The target was a TrfB transcriptional repressor protein domain-containing protein from Hahella.

Target sequence: MTEEQFRIAISGMELAESNRIIAHDLLVKHVRRKLIVRRTGLSNTRIGQIEKNVLANYAKRLEALGLVRVEVLVSPENVAQVRAMEELDRFPAYSEQGTEDETLEAATS

The starting design was a 68-residue minibinder with three helices and two strands.

Starting design: SEEEEDDYMTIDIVVDEEAEDDEEFREMMRMIRRYVRERLREAIKRGKKKLRVRLWLKPRDAERFARL

Co-folded model of the target and the binder:
């Protein structure tokens, strides 16, 4: 999540400053939860709930703008398959997800 | 969550402009896949195992994606 995405995600939420800092560490800086647990004394479950609440609010805001969510889980195995298809230069028979992209928003996220 | 939140890095990719035609959409998907590959490398370097991508598309592009 970028700084701008985070700012949008927390808008209209009632977050204590400590919870906002935790969410920023998780979503923007990608700090490990173990470090946050050590620094704050909060449980791993509580920290996970803070993250989920911010992600859910961001989703609600984007849905309100008329955007549709597509979720993809990507792993090293799955990425290697996609990379091989691109190197074989546009084999459209296997790529039912499309082979082109033009948006700069993805590049800045 | 028992997916062990430390096993995933979650990213949001927001596409708030609609592709004008199928060619532009395909180019957009190629750029997104390239970006996702880069973000997965970063996730692995941080000790994560997987990348959870939340892709946000205009309705017409979401329909194009679903037909892939």

Every structure and every change in binding reported here was computed by a structure prediction model; nothing was measured in the laboratory.

In the predicted starting complex, the binder's second strand lay along the target strand Val68–Val74. Backbone hydrogen bonds joined binder Leu51, Val53, Leu55 and Leu57 to target Val74, Val72, Val70 and Val68. Binder Trp56 sat among target Ala59, Leu62, Glu63, Leu67, Val68 and Arg69, and binder Phe65 rested against target Val70. On helix 2, binder Arg37 formed a salt bridge with target Glu86, while near the N-terminus binder Glu5 formed one with target Arg33. Each step below was compared with the reference, the best design reached by that point.

## Step 1: Tyr8Phe and Asp16Met

Binder Tyr8, on strand 1, lay against target Leu73. Binder Asp16, in a loop, sat near target Glu105, an unfavorable pairing of like charges. In essence, the two substitutions were predicted to push binding downward, and the reference was unchanged. Phe8 kept its contact with Leu73, and Met16 only grazed target Leu65 and Leu67. Elsewhere, the hydrogen bond from the backbone of binder Asp12 to target Gln5 disappeared, which may have outweighed relief of the charge clash.

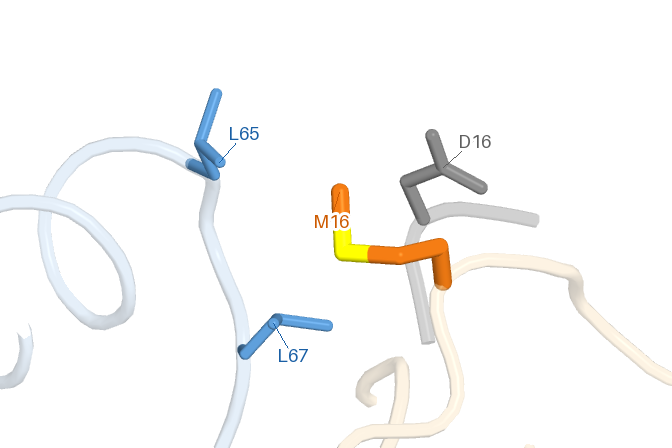
Close-up of Asp16Met near target Leu65 and Leu67, with the old side chain gray, the new one orange and the target's residues blue. Dashes in these pictures mark polar contacts in a single prediction; some don't hold up in repeat predictions, and the text doesn't count them.

## Step 2: Arg30Leu, Met31Tyr and Arg54Trp

On helix 2, binder Arg30 had no lasting contact and Met31 brushed target residues Glu100–Leu104. On strand 2, the side chain of binder Arg54 hydrogen-bonded to the backbone of target Leu55 and lay against Leu55 and Glu71, with Arg69 a like charge nearby. When assessed, the triple variant was predicted to underperform the reference, which stood. Leu30 reached target Leu88, Tyr31 touched nothing steadily, and Trp54 met Arg69 and hydrogen-bonded to Glu71. The salt bridge between binder Glu5 and target Arg33 was lost, a plausible contributor, though the three substitutions cannot be separated.

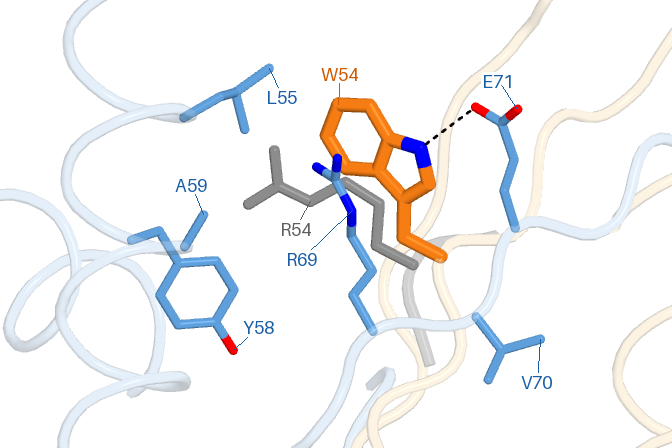
Close-up of Arg54Trp, with target Leu55, Tyr58, Ala59, Arg69, Val70 and Glu71.

## Step 3: Asp6Glu and Leu68Gln

Binder Asp6, on helix 1, rested on target Arg33; binder Leu68, at the C-terminus, had no stable partner. Upon these substitutions, the complex was predicted to form more readily, so Glu6 and Gln68 were carried forward. Neither new side chain did much directly: Glu6 skimmed target Arg33 and Asn44, and Gln68 skimmed Arg90. In the shifted pose, however, the side chain of neighboring binder Asp7 hydrogen-bonded to the backbone of target Arg33, and binder Thr10 met target Leu55. These new contacts may account for the gain, but neither substitution can be credited alone.

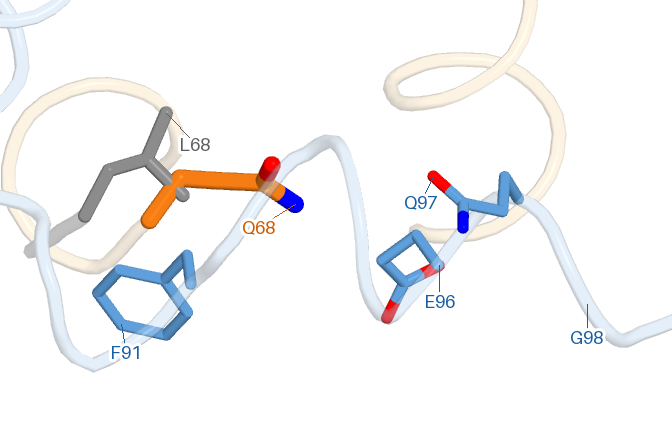
Close-up of Leu68Gln, with target Phe91, Glu96, Gln97 and Gly98.

## Step 4: Met9Ser and Arg54Leu

Binder Met9, on strand 1, covered target His30. Arg54 held the contacts described in step 2. Model output for the pair: strongly impaired predicted binding, and the reference was kept. Ser9 made no lasting contact, and Leu54 retained only Glu71. The Asp7 and Thr10 contacts gained in step 3 also vanished. Leucine lacks arginine's charge and hydrogen-bonding ability, a likely part of the loss, although the shorter, polar Ser9 may have contributed.

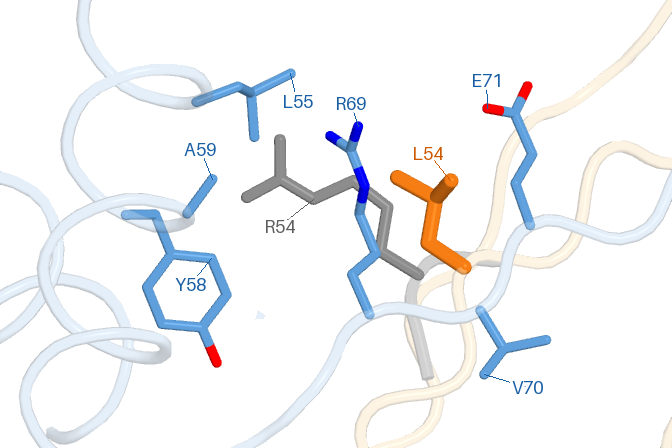
Close-up of Arg54Leu, with target Leu55, Tyr58, Ala59, Arg69, Val70 and Glu71.

## Step 5: Ile11Val

Binder Ile11, on strand 1, had no steady contact with the target. In essence, this single substitution was predicted to push binding upward, and Val11 joined the reference. Valine did not touch the target either. The only recorded gain was binder Ile44 settling against target Val79, and the contacts do not otherwise explain the improvement.

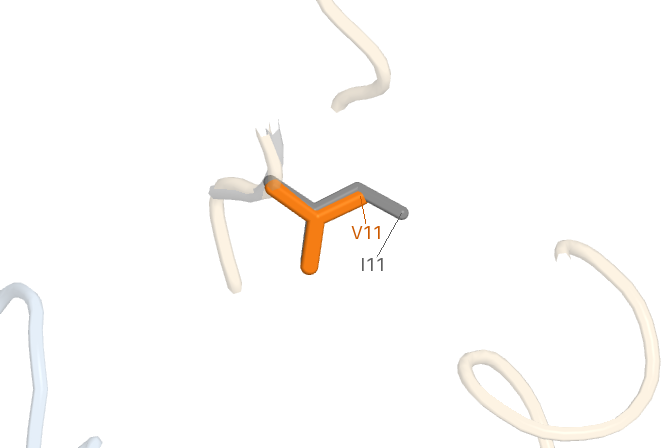
Close-up of Ile11Val, where no target residue is close enough to be drawn.

## Step 6: Asp12Phe, Arg46Met and Lys50Arg

The backbone of binder Asp12 hydrogen-bonded to target Gln5, and its side chain lay against Tyr58. The side chain of binder Arg46, on helix 2, hydrogen-bonded to the backbone of target Lys29 and covered His30. Binder Lys50, on strand 2, met target Leu73 and Ser75. When assessed, the variant was predicted to perform like the reference, which was retained. Phe12 kept the backbone bond and covered target Met1, Leu55 and Tyr58; Met46 kept only His30; Arg50 moved to Pro76. Binder Arg54 gained a salt bridge with target Glu71, while Asp7 lost its hold on Arg33. Gains and losses may have offset each other.

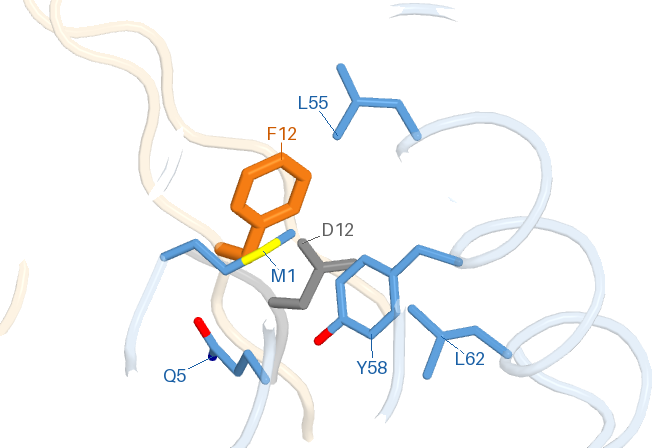
Close-up of Asp12Phe, with target Met1, Gln5, Leu55, Tyr58 and Leu62.

## Step 7: Arg46Met

This substitution was now made alone, replacing the Arg46 that bonded to the backbone of target Lys29 and lay on His30. Upon it, the complex was predicted to form less readily, and Arg46 stayed. Met46 still covered His30 but could not replace the side-chain hydrogen bond. The hydrogen bonds from binder Asp7 to target Arg33 and from binder Lys48 to target Val31 were lost too, so the combined loss of polar contacts may explain the decline.

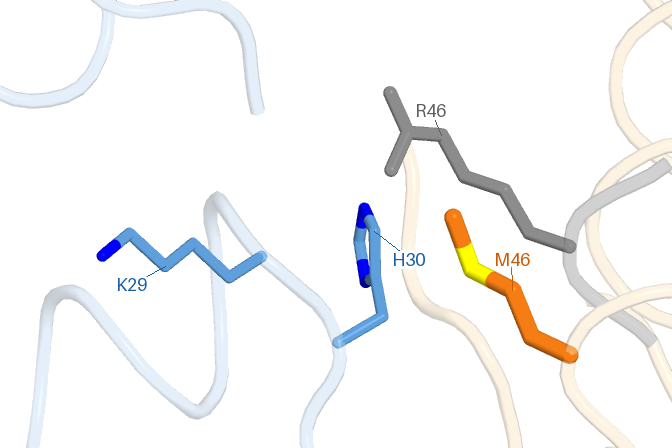
Close-up of Arg46Met, with target Lys29 and His30.

## Step 8: Arg54Val

Arg54 was again replaced, this time by itself; its side chain had bonded to the backbone of target Leu55 and touched Leu55 and Glu71. Model output for Arg54Val: strongly impaired predicted binding, leaving the reference in place. Val54 met only target Arg69. Valine is short and uncharged, so the loss of arginine's reach and charge probably mattered.

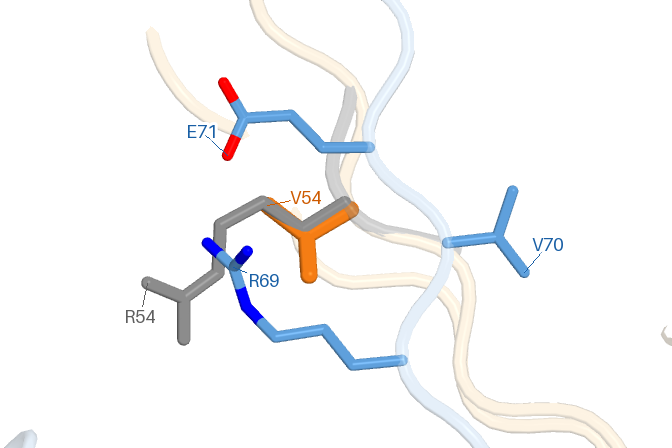
Close-up of Arg54Val, with target Arg69, Val70 and Glu71.

## Step 9: Glu27Arg, Glu42Lys and Ala66Leu

None of these binder residues, two on helix 2 and one on helix 3, had a steady target contact. In essence, the substitutions were predicted to push binding sharply downward, and none was kept. Arg27 and Lys42 remained without partners, while Leu66 merely brushed target Val70 and Glu86. The contacts of Asp7 and Thr10 were lost as the pose moved, but nothing in the contacts shows which substitution was responsible.

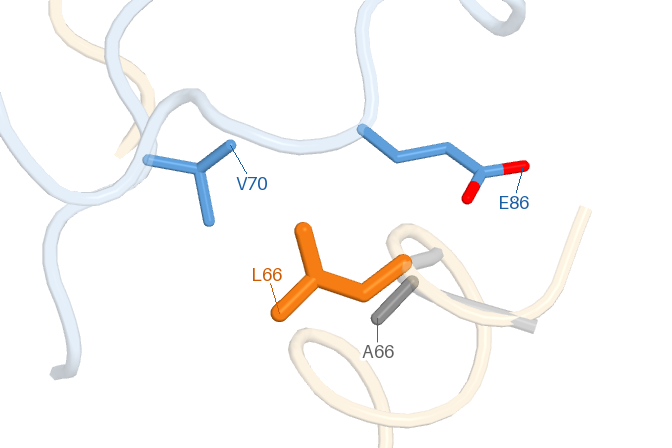
Close-up of Ala66Leu, with target Val70 and Glu86.

## Step 10: Arg52Lys and Phe65Tyr

Binder Arg52, on strand 2, skimmed target Glu71, Val72 and Leu73. Binder Phe65, on helix 3, covered target Val70 and Ala107. When assessed, the pair was predicted to fall far short of the reference, which was unchanged. Lys52 formed a salt bridge with Glu71, yet Tyr65 kept only Val70. Tyrosine's added polar group may suit this nonpolar patch poorly, though the two effects were not separated.

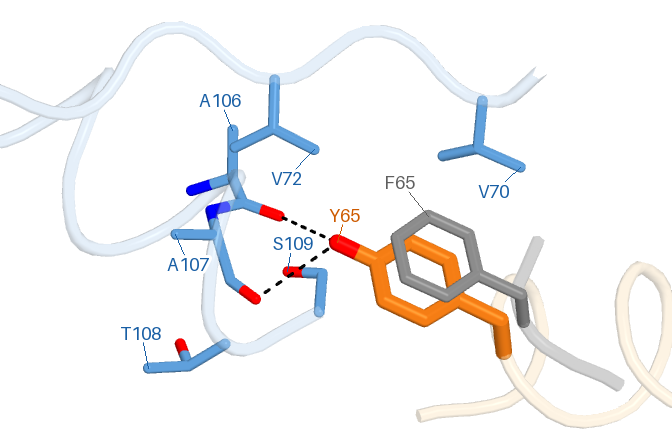
Close-up of Phe65Tyr, with target Val70, Val72, Ala106, Ala107, Thr108 and Ser109.

## Step 11: Leu55Asp

Binder Leu55, central in strand 2, paired with target Val70 through its backbone and covered it with its side chain. Upon this substitution, the complex was predicted to form far less readily, and Leu55 was retained. Asp55 kept the backbone pairing but lost the side-chain contact. A charged group beside valine is a probable cause.

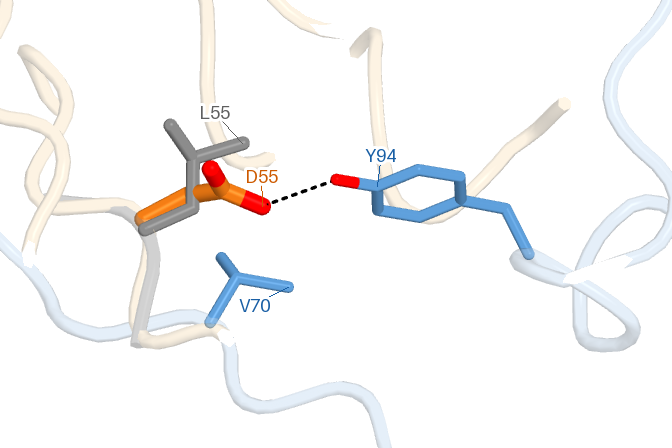
Close-up of Leu55Asp, with target Val70 and Tyr94.

## Step 12: Lys48Arg

Binder Lys48, in the loop before strand 2, lay on target His30, and its side chain hydrogen-bonded to the backbone of Val31. Model output for Lys48Arg: essentially unaltered predicted binding, so Lys48 remained in the reference. Arg48 bonded instead to the backbone of His30 and lay against Arg32, despite their like charges. Both versions are positively charged and hydrogen-bond to the target's backbone, which may be why little changed.

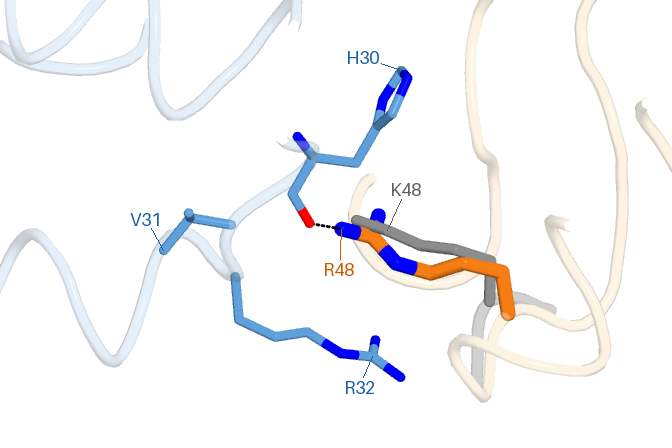
Close-up of Lys48Arg, with target His30, Val31 and Arg32.

## Step 13: Asp7Ser and Arg54Thr

Binder Asp7 held target Arg33 through a side-chain hydrogen bond to its backbone, and Arg54 made its usual contacts with Leu55 and Glu71. In essence, the pair was predicted to push binding sharply downward, and the reference stood. Ser7 found no lasting partner, and Thr54 met only Arg69. Loss of charge at both positions is a plausible cause, with the shares unresolved.

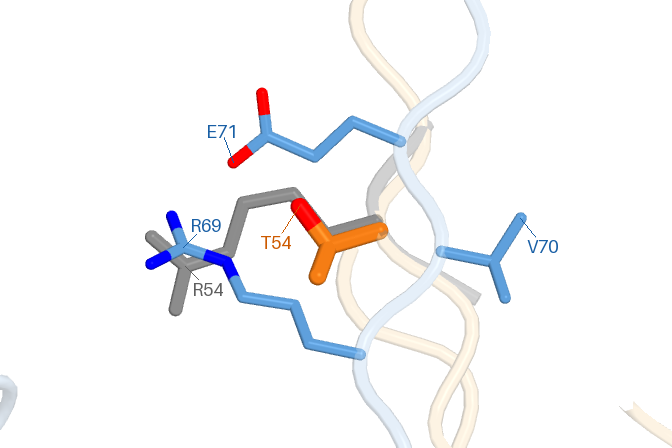
Close-up of Arg54Thr, with target Arg69, Val70 and Glu71.

## Step 14: Glu2Pro, Asp12Phe and Lys48Arg

Binder Glu2 had no steady contact. Asp12 bonded to Gln5 through its backbone and touched Tyr58; Lys48 held His30 and the backbone of Val31. When assessed, the triple variant was predicted to outperform the reference, so Pro2, Phe12 and Arg48 were all carried forward. Pro2 touched nothing steadily, Phe12 covered target Met1, Leu55 and Tyr58 while keeping its backbone bond, and Arg48 took up the contacts seen in step 12. Phe12's larger nonpolar surface may have helped, but the gain belongs to the combination.

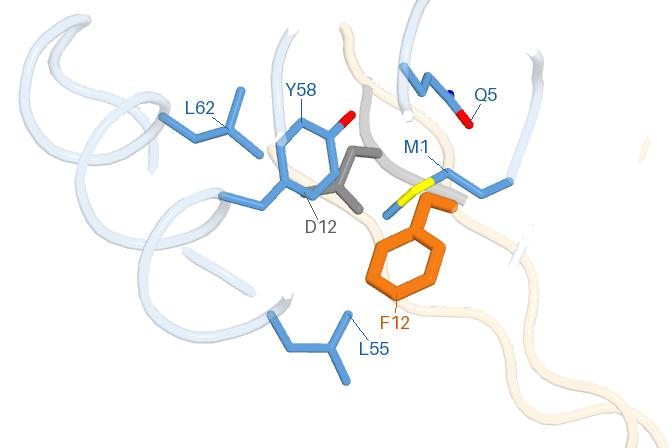
Close-up of Asp12Phe, with target Met1, Gln5, Leu55, Tyr58 and Leu62.

## Step 15: Arg48His and Phe65Ala

Arg48 bonded to the backbone of target His30 and lay on Arg32; Phe65 now covered both Val70 and Val72. Upon these substitutions, the complex was predicted to form far less readily, and both were dropped. His48 preserved the main contacts of Arg48, whereas Ala65 lost those of Phe65. The missing aromatic surface is the likelier cause, though the pair was not separated.

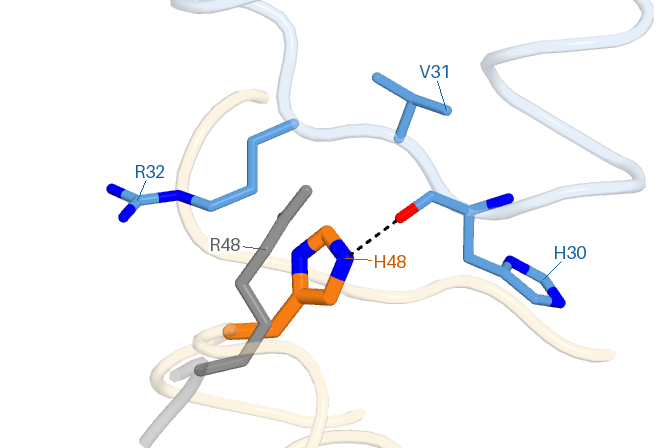
Close-up of Arg48His, with target His30, Val31 and Arg32.

## Step 16: Thr10Arg and Leu51Phe

Binder Thr10 grazed target Met1 and His30, while binder Leu51 paired with target Val74 through its backbone. Model output for the two: strongly impaired predicted binding, with the reference retained. Arg10 formed a salt bridge with target Glu51 but sat near the like-charged Arg33. Phe51 lay against Val74, but the backbone pairing was gone, a plausible source of the loss.

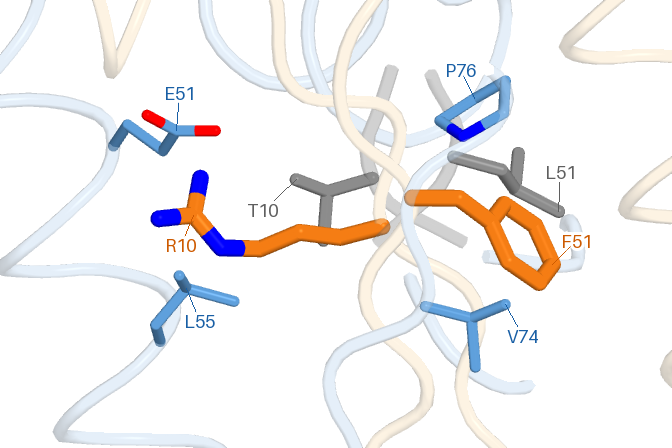
Close-up of Thr10Arg and Leu51Phe, with target Glu51, Leu55, Val74 and Pro76.

## Step 17: Asp21Thr and Arg46Met

Binder Asp21, in a loop, touched nothing steadily; Arg46 still bonded to the backbone of Lys29 and covered His30. In essence, the pair was predicted to push binding nowhere, and the reference was kept. Thr21 also lacked a partner, and Met46 retained His30. That shared contact may have limited the cost of losing the hydrogen bond.

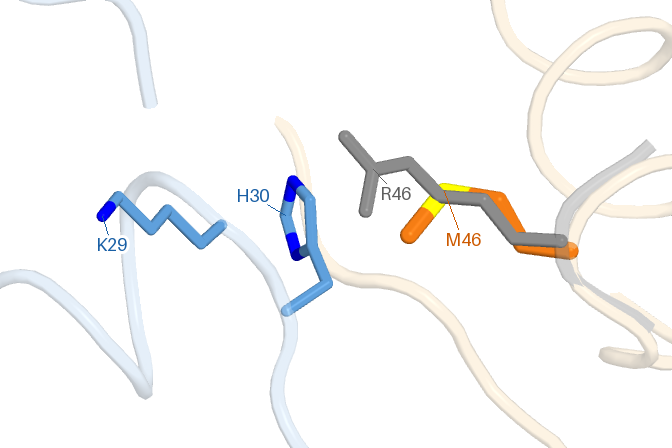
Close-up of Arg46Met, with target Lys29 and His30.

## Step 18: Arg46Met and Lys50Arg

Arg46 held the same contacts, and Lys50 now only skimmed target Val74 and Ser75. When assessed, the variant was predicted to perform like the reference, which did not change. Met46 kept His30, and Arg50 skimmed the same two residues as lysine had. Retaining positive charge at position 50 may explain the small effect there.

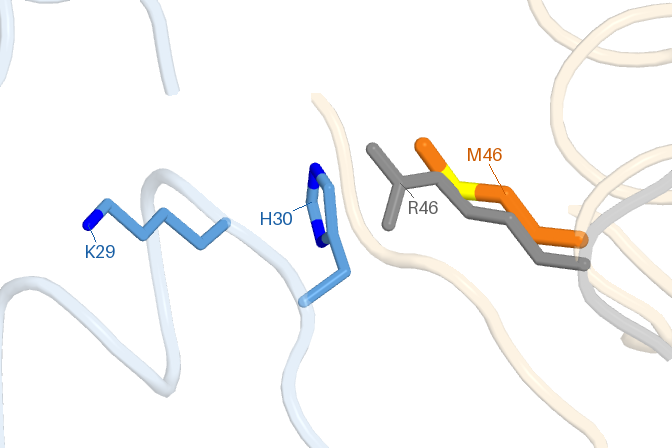
Close-up of Arg46Met, with target Lys29 and His30.

## Step 19: Arg46Met

Arg46, bonded to the backbone of target Lys29 and resting on His30, was again replaced alone. Upon this substitution, the complex was predicted to form about as readily, and Arg46 was retained. Met46 kept His30, while binder Leu40 lost target Val79. Unlike in step 7, the reference no longer had the Asp7 contacts to lose, which may be why the cost was smaller.

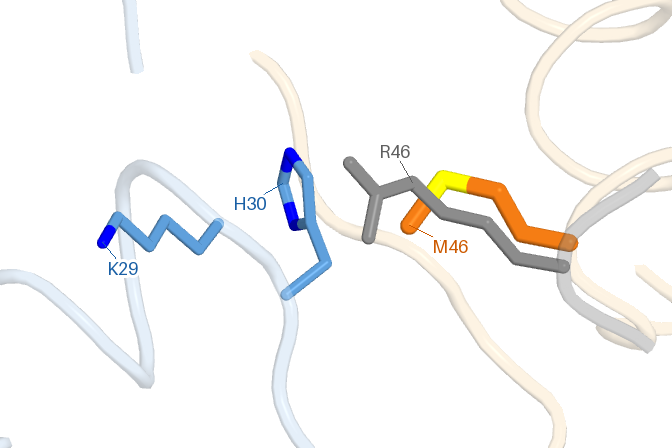
Close-up of Arg46Met, with target Lys29 and His30.

## The final design

The best design was the one reached in step 14, carrying Glu2Pro, Asp6Glu, Ile11Val, Asp12Phe, Lys48Arg and Leu68Gln. Its predicted binding was far better than that of the starting design.

Final design: SPEEEEDYMTVFIVVDEEAEDDEEFREMMRMIRRYVRERLREAIKRGRKKLRVRLWLKPRDAERFARQ

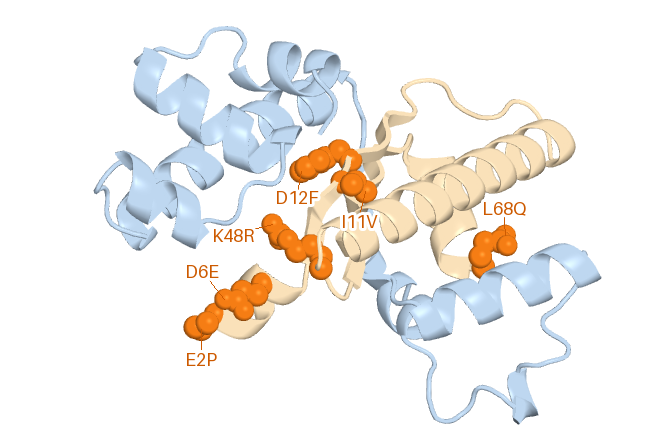
The whole final complex, with the target pale blue, the binder pale orange and the side chains that differ from the start shown as orange spheres.

## What this target favored in a binder

The predictions favored a binder strand paired with target Val68–Val74, with nonpolar side chains over its valines. Leu55 should stay nonpolar, since aspartate alone was strongly unfavorable. Phe65 appears best left as phenylalanine: tyrosine and alanine both accompanied large losses, though each came with another substitution. Leu51 is also best kept, with similar doubt.

Arg54, between target Glu71 and Arg69, should remain arginine. Tryptophan, leucine, valine and threonine all accompanied declines, and valine did so alone. Around target His30 and Arg32, a positive side chain at position 48 was well tolerated. Arg46 is a safe choice, because methionine never helped and once hurt.

At position 12, phenylalanine over target Met1, Leu55 and Tyr58 is promising but unproven alone. Val11 was favored without a clear contact-based reason. Above all, the predictions advise against placing charge against the valines or removing it beside Glu71, and against assuming that positions without contacts are free to change.